# Nanobody mutations at the interface with an Ada metal-binding domain

The target was an Ada DNA repair metal-binding domain-containing protein, possibly a single domain of it. The binder was a nanobody (VHH), modelled against a site formed mainly by two helices and the loops that follow them.

Target sequence: MLIRHIACVDAEIRSKIRTSEICFAGNRKLKIYGKLSCRSGKRMLRQNRVFFASEQQALLGGYRPCGHCMRAEFVKWKNTEMR

Starting nanobody sequence: QLQLVESGGGLVQAGGSLRLSCTASGRAAFMGWFRQGPGKEREFVARILVGLGLTYYADSVKGRFTISRDNAKNTLYLQMNSLKSEDTAVYYCAATRRPNDPAEDQYDSWGKGTRVTVSS

Predicted complex (target, then binder):
């Protein structure tokens, strides 16, 4: 299930990252997801930030892979979903 | 706009099975099934991300229903097993060509629905 950053206190987010309940972050306005370590994602407004447990969760929510930190996944997505 | 035509609905006894079909006039990015029971609001059943084949189910049908697609025929299927009386509804096929917008916007192409009645 999609987790909005603004709906959680920071301690909750840190705990879920530690337990691997959160593995990816996304921008709900741009509909792009990426690795938690992505530098482009750190510039994102908190109100736009969401979290995912898996790539599958993000893709099923209509998010595409980040073209910077997940280039291989982005190319695959472009070739299969943009046809 | 895609044209979507459902078929396969009917009367079935509880515990039985039905397979619904939905033929589309072209390719969509997301396709899915929704249903509306008597006196209820329309609810999500299942969806598929067509290119990658990823599927997602409502909790009420998980393990009993299977969504699938024949890409060559542009046909979406819903295999419904272990049917219960609460599965009685009109089932709608829906689609969107927008791979980045299945959760916030309503699907933009809809079929007219096929009726499923589950008797006890």
């Amino acid at each position: 299930m999609l987790i909005r950053h603004i709906a959680c206190v920071d301690a909750e987010i840190r705990s879920k990252i530690r337990t691997s309940e959160i593995c990816f972050a996304g921008n709900r306005k741009l509909k792009i997801y990426g690795k938690l370590s992505c530098r482009s994602g750190k510039r994102m407004l908190r109100q736009n930030r969401v979290f995912f447990a898996s790539e599958q969760q993000a893709l099923l929510g209509g998010y595409r892979p980040c073209g910077h930190c997940m280039r291989a996944e982005f190319v695959k997505w472009k070739n299969t979903e943009m046809r | 706009q895609l044209q979507l035509v459902e078929s396969g609905g009917g009367l079935v006894q509880a515990g039985g099975s039905l397979r619904l079909s939905c033929t589309a006039s072209g390719r969509a990015a997301f396709m899915g099934w929704f249903r509306q029971g008597p006196g209820k609001e329309r609810e999500f059943v299942a969806r598929i991300l067509v290119g990658l084949g990823l599927t997602y189910y409502a909790d009420s049908v998980k393990g009993r229903f299977t969504i699938s697609r024949d890409n060559a025929k542009n046909t979406l299927y819903l295999q419904m097993n272990s049917l219960k009386s609460e599965d009685t509804a009109v089932y709608y096929c829906a689609a969107t060509r927008r791979p980045n917008d299945p959760a916030e916007d309503q699907y933009d192409s809809w079929g007219k629905g096929t009726r499923v009645t589950v008797s006890s």

All structures and binding effects described here were predicted by computation, and none was measured. Residues are numbered sequentially along each chain, without an antibody numbering scheme.

In the starting model, target Gln56, Leu59, Leu60, Gly61 and Gly62 formed a largely nonpolar patch at the end of one helix. Binder Phe30, Leu49, Leu52, Leu54, Tyr56 and Pro102 covered it, and binder Arg47 hydrogen-bonded to the backbone of target Leu60. Nearer the target's C-terminus, Trp77 met binder Pro99, while Thr80 and Glu81 met the binder's first two variable loops, CDR1 and CDR2. In the third, CDR3, the backbone of Asn100 hydrogen-bonded to Lys31 on a target strand.

Each design was made from, and compared with, the best sequence up to that point, called the parent sequence.

## CDR1 and CDR2 around target Leu59 and Leu60

Design 1, p.Phe30Tyr + p.Glu104Asp, was predicted to be harmful. In the parent sequence, Phe30 of CDR1 lay against target Leu60 and Gly62, while Glu104 of CDR3 had no consistent partner. The variant could not be placed reliably on the target. Tyrosine adds a hydroxyl that may be costly to bury against a nonpolar surface, but the two mutations were never separated, so neither could be blamed alone.

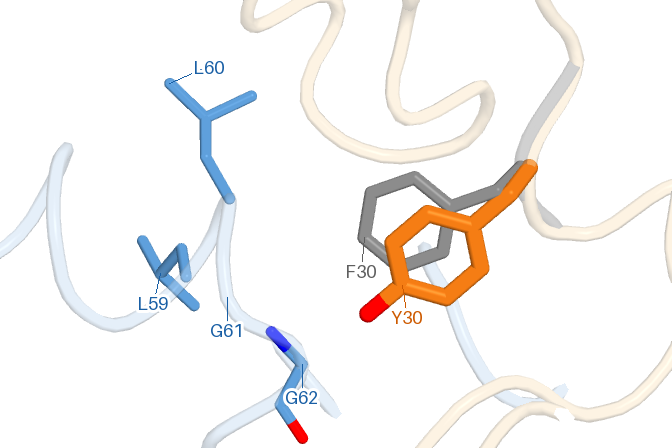
Close-up of p.Phe30Tyr laid onto the parent pose, with the old side chain in gray, the new one in orange and target Leu59, Leu60, Gly61 and Gly62 in blue. The close-ups each come from a single predicted structure, whose polar contacts are dashed; the description keeps to bonds found in a majority of the models.

Design 2 carried p.Leu52Val in CDR2 and was expected to hurt. Binder Leu52 had touched target Leu59, Thr80 and Glu81, and its backbone had hydrogen-bonded to Glu81. No dependable binding position emerged with valine. Being shorter and branched next to the backbone, valine may have failed to span the gap between the target's helix and its C-terminal loop.

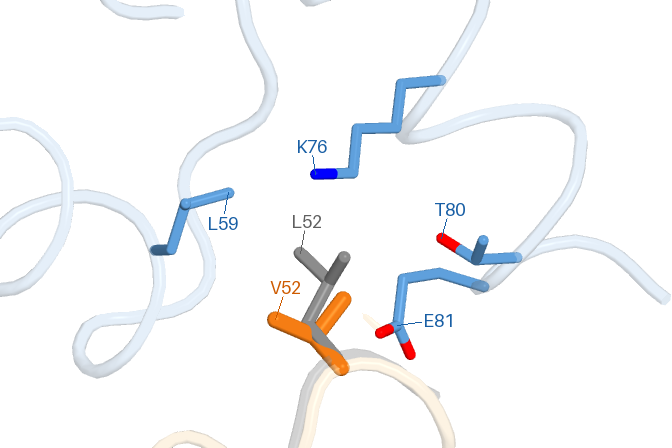
The p.Leu52Val mutation overlaid on the parent pose, near target Leu59, Lys76, Thr80 and Glu81.

## CDR3 against target Trp77

For design 3, p.Pro99Arg + p.Gln106Gly, the predicted effect was positive. Binder Pro99 had simply rested on target Trp77. Arg99 kept that contact, hydrogen-bonded to the Trp77 backbone and reached target Met82. Binder position 106 made no lasting contact before or after. Elsewhere, binder Arg27 lost its hydrogen bond to target Thr80, and binder Leu49 and Gly51 lost their hold on target Glu81.

Arginine plausibly suited the site because its long stem can lie along a tryptophan ring while its tip donates hydrogen bonds to backbone carbonyls. A contribution from Gly106 could not be excluded, and both mutations entered the parent sequence.

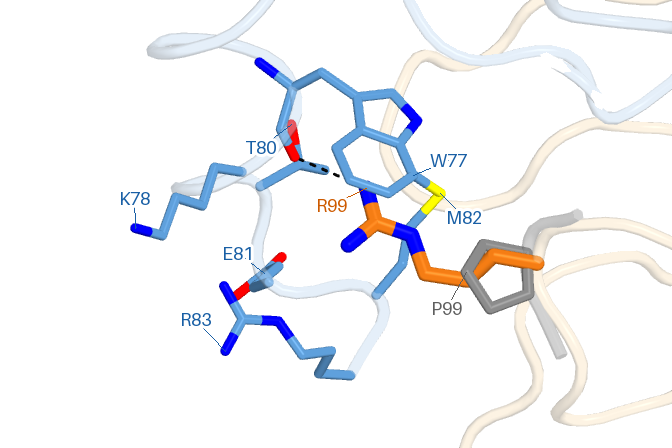
The p.Pro99Arg mutation beside target Trp77, Lys78 and Thr80 through Arg83.

Design 4, p.Gly51Ile + p.Arg99Leu, was far inferior by the score. Binder Gly51 had only grazed target Thr80, whereas Arg99 had engaged target Trp77 and Met82. The variant had no credible pose. A leucine side chain cannot supply arginine's hydrogen bond, and isoleucine may have strained a CDR2 turn suited to glycine. Either or both could have caused the drop.

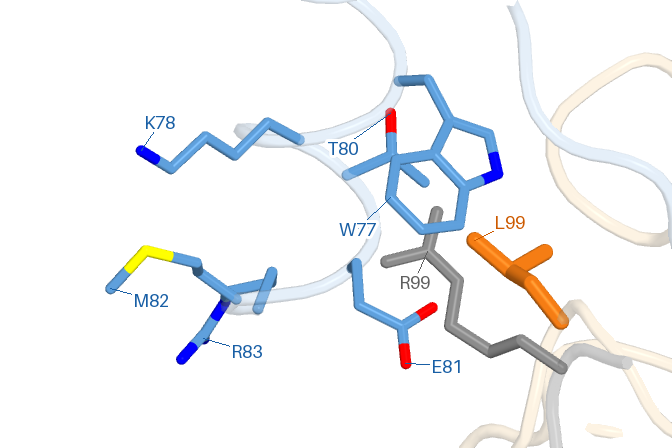
The p.Arg99Leu mutation with target Trp77, Lys78 and Thr80 through Arg83.

Design 5, p.Arg99Phe + p.Pro102Asn, was predicted to be harmless but offered no advantage. The nanobody shifted on the target. Phe99 gave up arginine's hydrogen bond and its contact with target Met82, settling among target Leu59, Gly62, Tyr63, Arg64, Trp77 and Glu81. Binder Pro102 had covered target Gly61 and Gly62, but Asn102 merely brushed target Lys31. The contacts that binder Arg27, Leu49 and Gly51 had lost in design 3 returned. Gains and losses appeared to cancel, and the parent sequence kept Arg99 and Pro102.

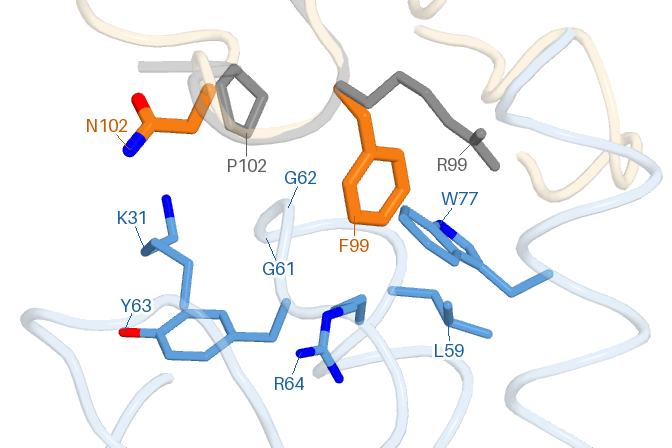
The p.Arg99Phe + p.Pro102Asn pair among target Lys31, Leu59, Gly61 through Arg64 and Trp77.

## CDR3 at target Lys31 and CDR2 along the helix

Design 6, p.Gly51Leu + p.Asn100Tyr, was expected to hurt badly. Binder Asn100 had leaned on target Lys31 as well as hydrogen-bonding to it through the binder backbone, and Gly51 had made only glancing contact with target Thr80. The variant's placement was uncertain. Both mutations put bulky side chains where small residues may have shaped a turn, and their effects could not be told apart.

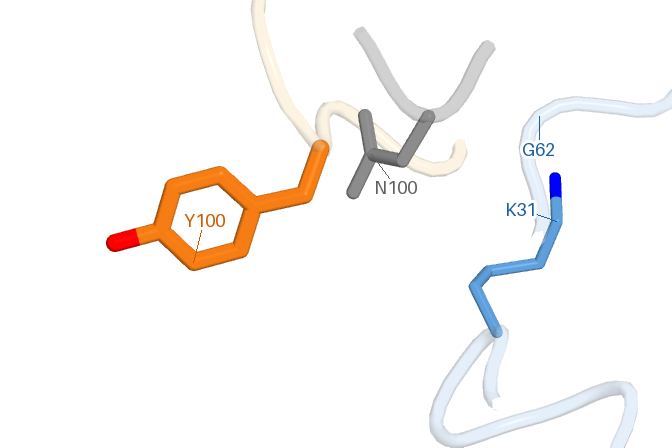
The p.Asn100Tyr mutation laid onto the parent pose, next to target Lys31 and Gly62.

The predicted effect of design 7, p.Asn100Thr + p.Asp108Glu, was strongly negative. Binder Asp108 had no regular contact with the target, so of the two only Asn100, against target Lys31, sat at the interface. That made the threonine the more natural suspect, although this pair gave no trustworthy pose and could not settle the matter.

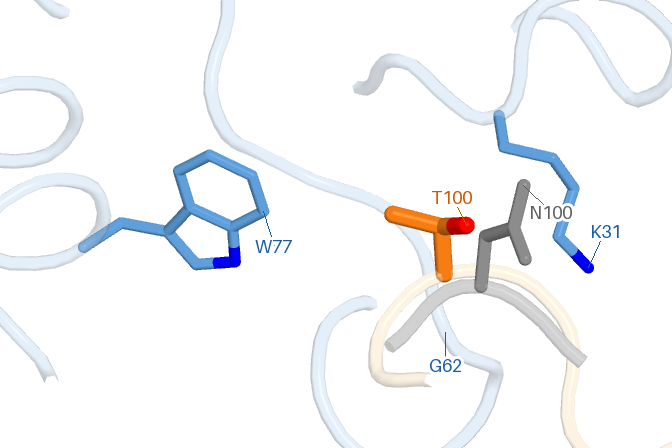
The p.Asn100Thr mutation with target Lys31, Gly62 and Trp77.

Design 8, p.Leu54Phe + p.Asn100Met, was predicted to be very harmful. Leu54 of CDR2 had fitted against Gln56, Leu59 and Leu60 on one face of the target helix, and Asn100 had held target Lys31. The variant could not be positioned with confidence. A rigid phenyl ring might have crowded the helix, but the simultaneous loss of Asn100 prevented any verdict on phenylalanine itself.

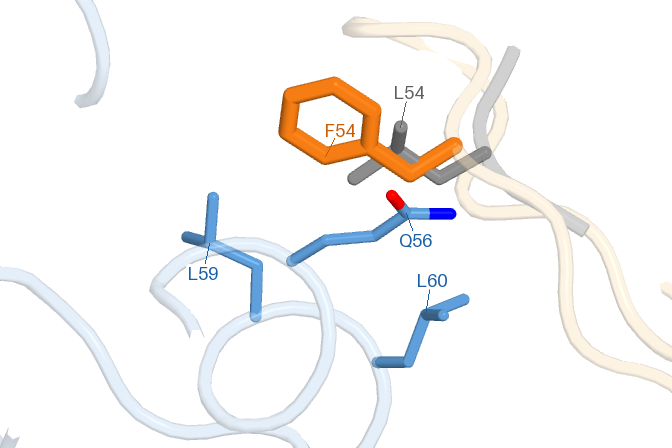
The p.Leu54Phe mutation facing target Gln56, Leu59 and Leu60.

Design 9 made the single mutation p.Leu54Asp and was far inferior by the score. Where leucine had nestled against target Gln56, Leu59 and Leu60, aspartate yielded no convincing complex. The likely reason was that it removed hydrophobic packing and set a charge against two leucines, which offer nothing to replace the water around a carboxylate.

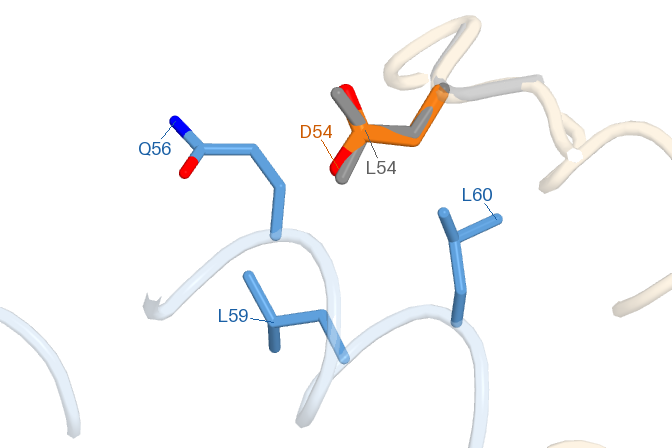
The p.Leu54Asp mutation superimposed on the parent pose, with target Gln56, Leu59 and Leu60.

Design 10, p.Thr55Gln, had a neutral predicted effect. Threonine and glutamine each only skimmed target Leu60. Although it lay between binder Leu54 and Tyr56, which both pressed on that leucine, this side chain seemed to contribute little. The parent sequence retained Thr55.

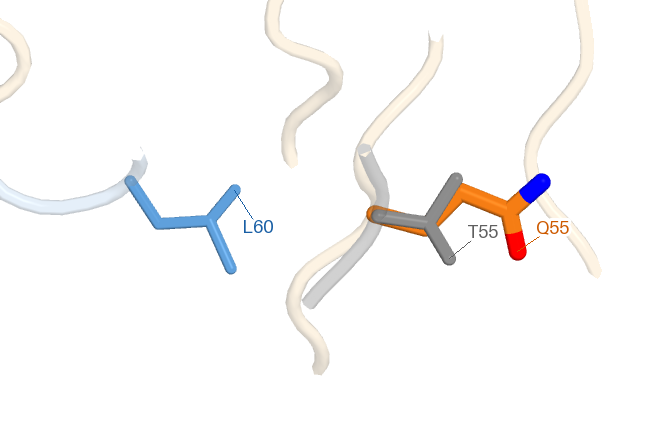
The p.Thr55Gln mutation near target Leu60.

## CDR3 from position 100 to 105

Design 11, p.Asn100Thr alone, was predicted to be very harmful. No reliable pose replaced the one in which binder Asn100 met target Lys31. The threonine was therefore enough to cause a large drop without the p.Asp108Glu that had accompanied it in design 7.

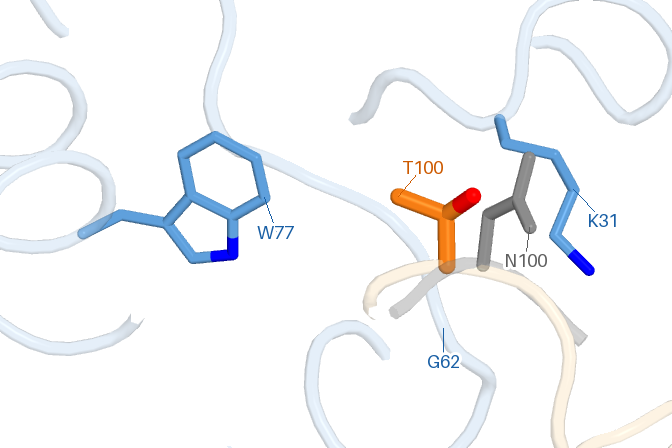
The single mutation p.Asn100Thr beside target Lys31, Gly62 and Trp77.

Design 12, p.Ala103Ser + p.Asp105Gly, was expected to help. Neither binder position touched the target consistently before or after, so the contacts did not explain the gain. Altered loop flexibility or the removal of a negative charge might have played a part. Both mutations were carried into the parent sequence.

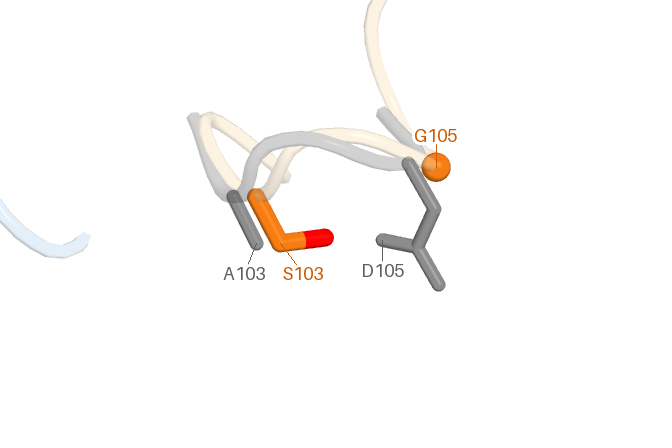
The p.Ala103Ser + p.Asp105Gly pair, with no target residue close enough to be drawn.

For design 13, p.Asn100Arg, the predicted effect was strongly negative. Binder Asn100 had still been resting on target Lys31 and hydrogen-bonding to it, and the arginine variant had no well-defined placement. Repulsion from the lysine was conceivable, but it could not be the general explanation at this position, since uncharged threonine had also fared very poorly.

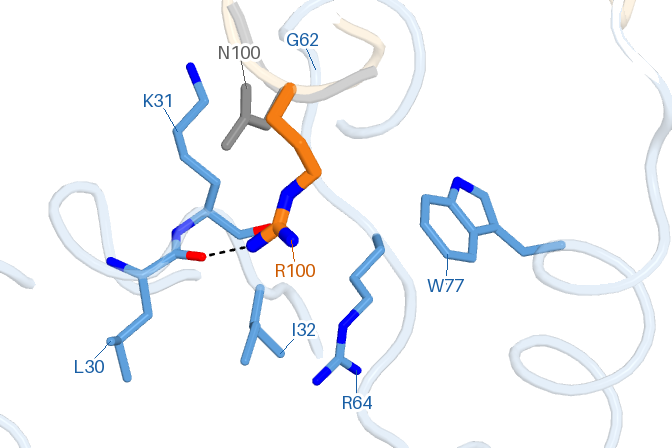
The p.Asn100Arg mutation among target Leu30, Lys31, Ile32, Gly62, Arg64 and Trp77.

Design 14 applied p.Asn100Thr to the updated parent sequence and was far inferior by the score. This time a pose was obtained, and Thr100 kept both the backbone hydrogen bond and the packing with target Lys31. The contacts thus left the loss unexplained. One inference consistent with every replacement tried was that asparagine, which adopts turn conformations unfavorable to most residues, supported the shape of CDR3.

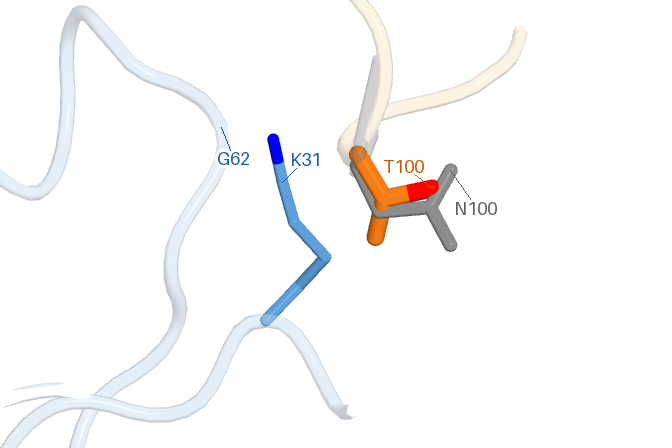
The p.Asn100Thr mutation next to target Lys31 and Gly62.

## CDR1 and CDR2 at the target's C-terminal segment

Design 15, p.Arg27Lys, was predicted to be helpful. By this stage binder Arg27 had formed a salt bridge with target Glu81 and lay against Met82. Lys27 gave up the salt bridge and contacted target Met82 and Arg83. Binder Ala28 gained a backbone-to-backbone hydrogen bond with target Arg83, while binder Ala29 and Val50 picked up Met82 and Arg83, respectively. The slimmer lysine may have let the target's tail settle closer, outweighing an exposed ion pair. Lys27 joined the parent sequence.

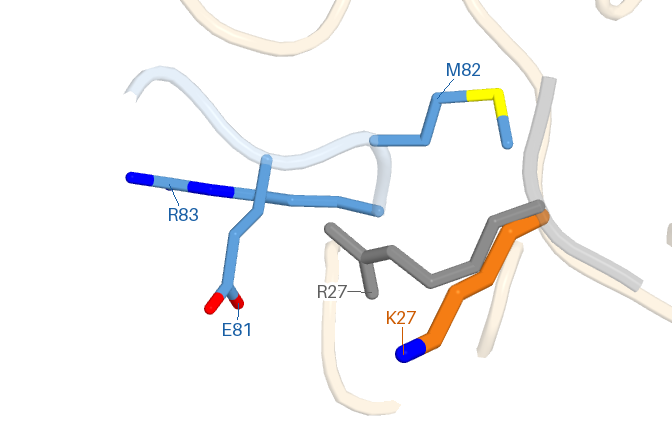
The p.Arg27Lys mutation alongside target Glu81, Met82 and Arg83.

Design 16, p.Leu52Tyr, was superior by the score. In the parent sequence, binder Leu52 had been left touching only target Thr80. Tyr52 kept that contact and also reached target Leu59 and Trp77. Its broad ring apparently bridged the two helices, a reading consistent with the poorer result for the smaller valine in design 2. The mutation was kept.

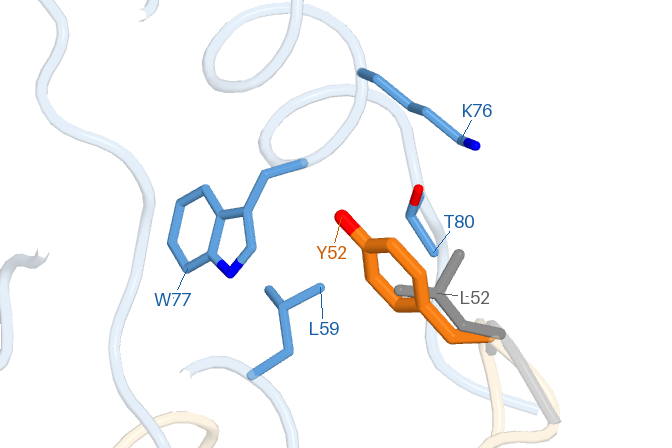
The p.Leu52Tyr mutation with target Leu59, Lys76, Trp77 and Thr80.

## The interface as a whole

Design 16 was the best overall, carrying p.Arg27Lys + p.Leu52Tyr + p.Pro99Arg + p.Ala103Ser + p.Asp105Gly + p.Gln106Gly. It was far superior to the starting nanobody by the score, although its interface was predicted with only moderate confidence.

Final nanobody sequence: QLQLVESGGGLVQAGGSLRLSCTASGKAAFMGWFRQGPGKEREFVARILVGYGLTYYADSVKGRFTISRDNAKNTLYLQMNSLKSEDTAVYYCAATRRRNDPSEGGYDSWGKGTRVTVSS

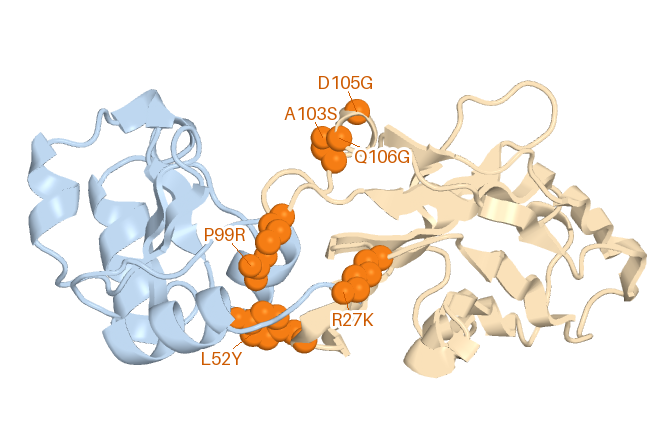
The whole final complex, with the target in pale blue, the binder in pale orange and the side chains that differ from the start as orange spheres.

The predictions favored a binder that covered target Leu59 through Gly62 with nonpolar and aromatic side chains. Binder Phe30, Leu49, Leu54, Tyr56 and Pro102 did this in the final model, with Arg47 bonding to the target backbone. At binder position 52, a large aromatic reaching both target Leu59 and Trp77 was preferred. Arginine at 99 lay on target Trp77 and ended up hydrogen-bonded to the backbones of Trp77 and Thr80, though phenylalanine paired with Asn102 did about as well.

The predictions also favored holding the target's tail, Met82 and Arg83, with lysine at binder position 27. Binder Ala28, Ala29, Val50, Arg69, Asn71 and Arg97 shared that contact.

The clearest things to avoid were replacing binder Asn100, putting aspartate at 54 and shortening 52 to valine. Bulky residues at 51, leucine at 99 and tyrosine at 30 remained suspect, but appeared only alongside other mutations. Overall, the predictions favored hydrophobic cover for the helices, hydrogen bonds to exposed target backbone, and asparagine at binder position 100 beside target Lys31.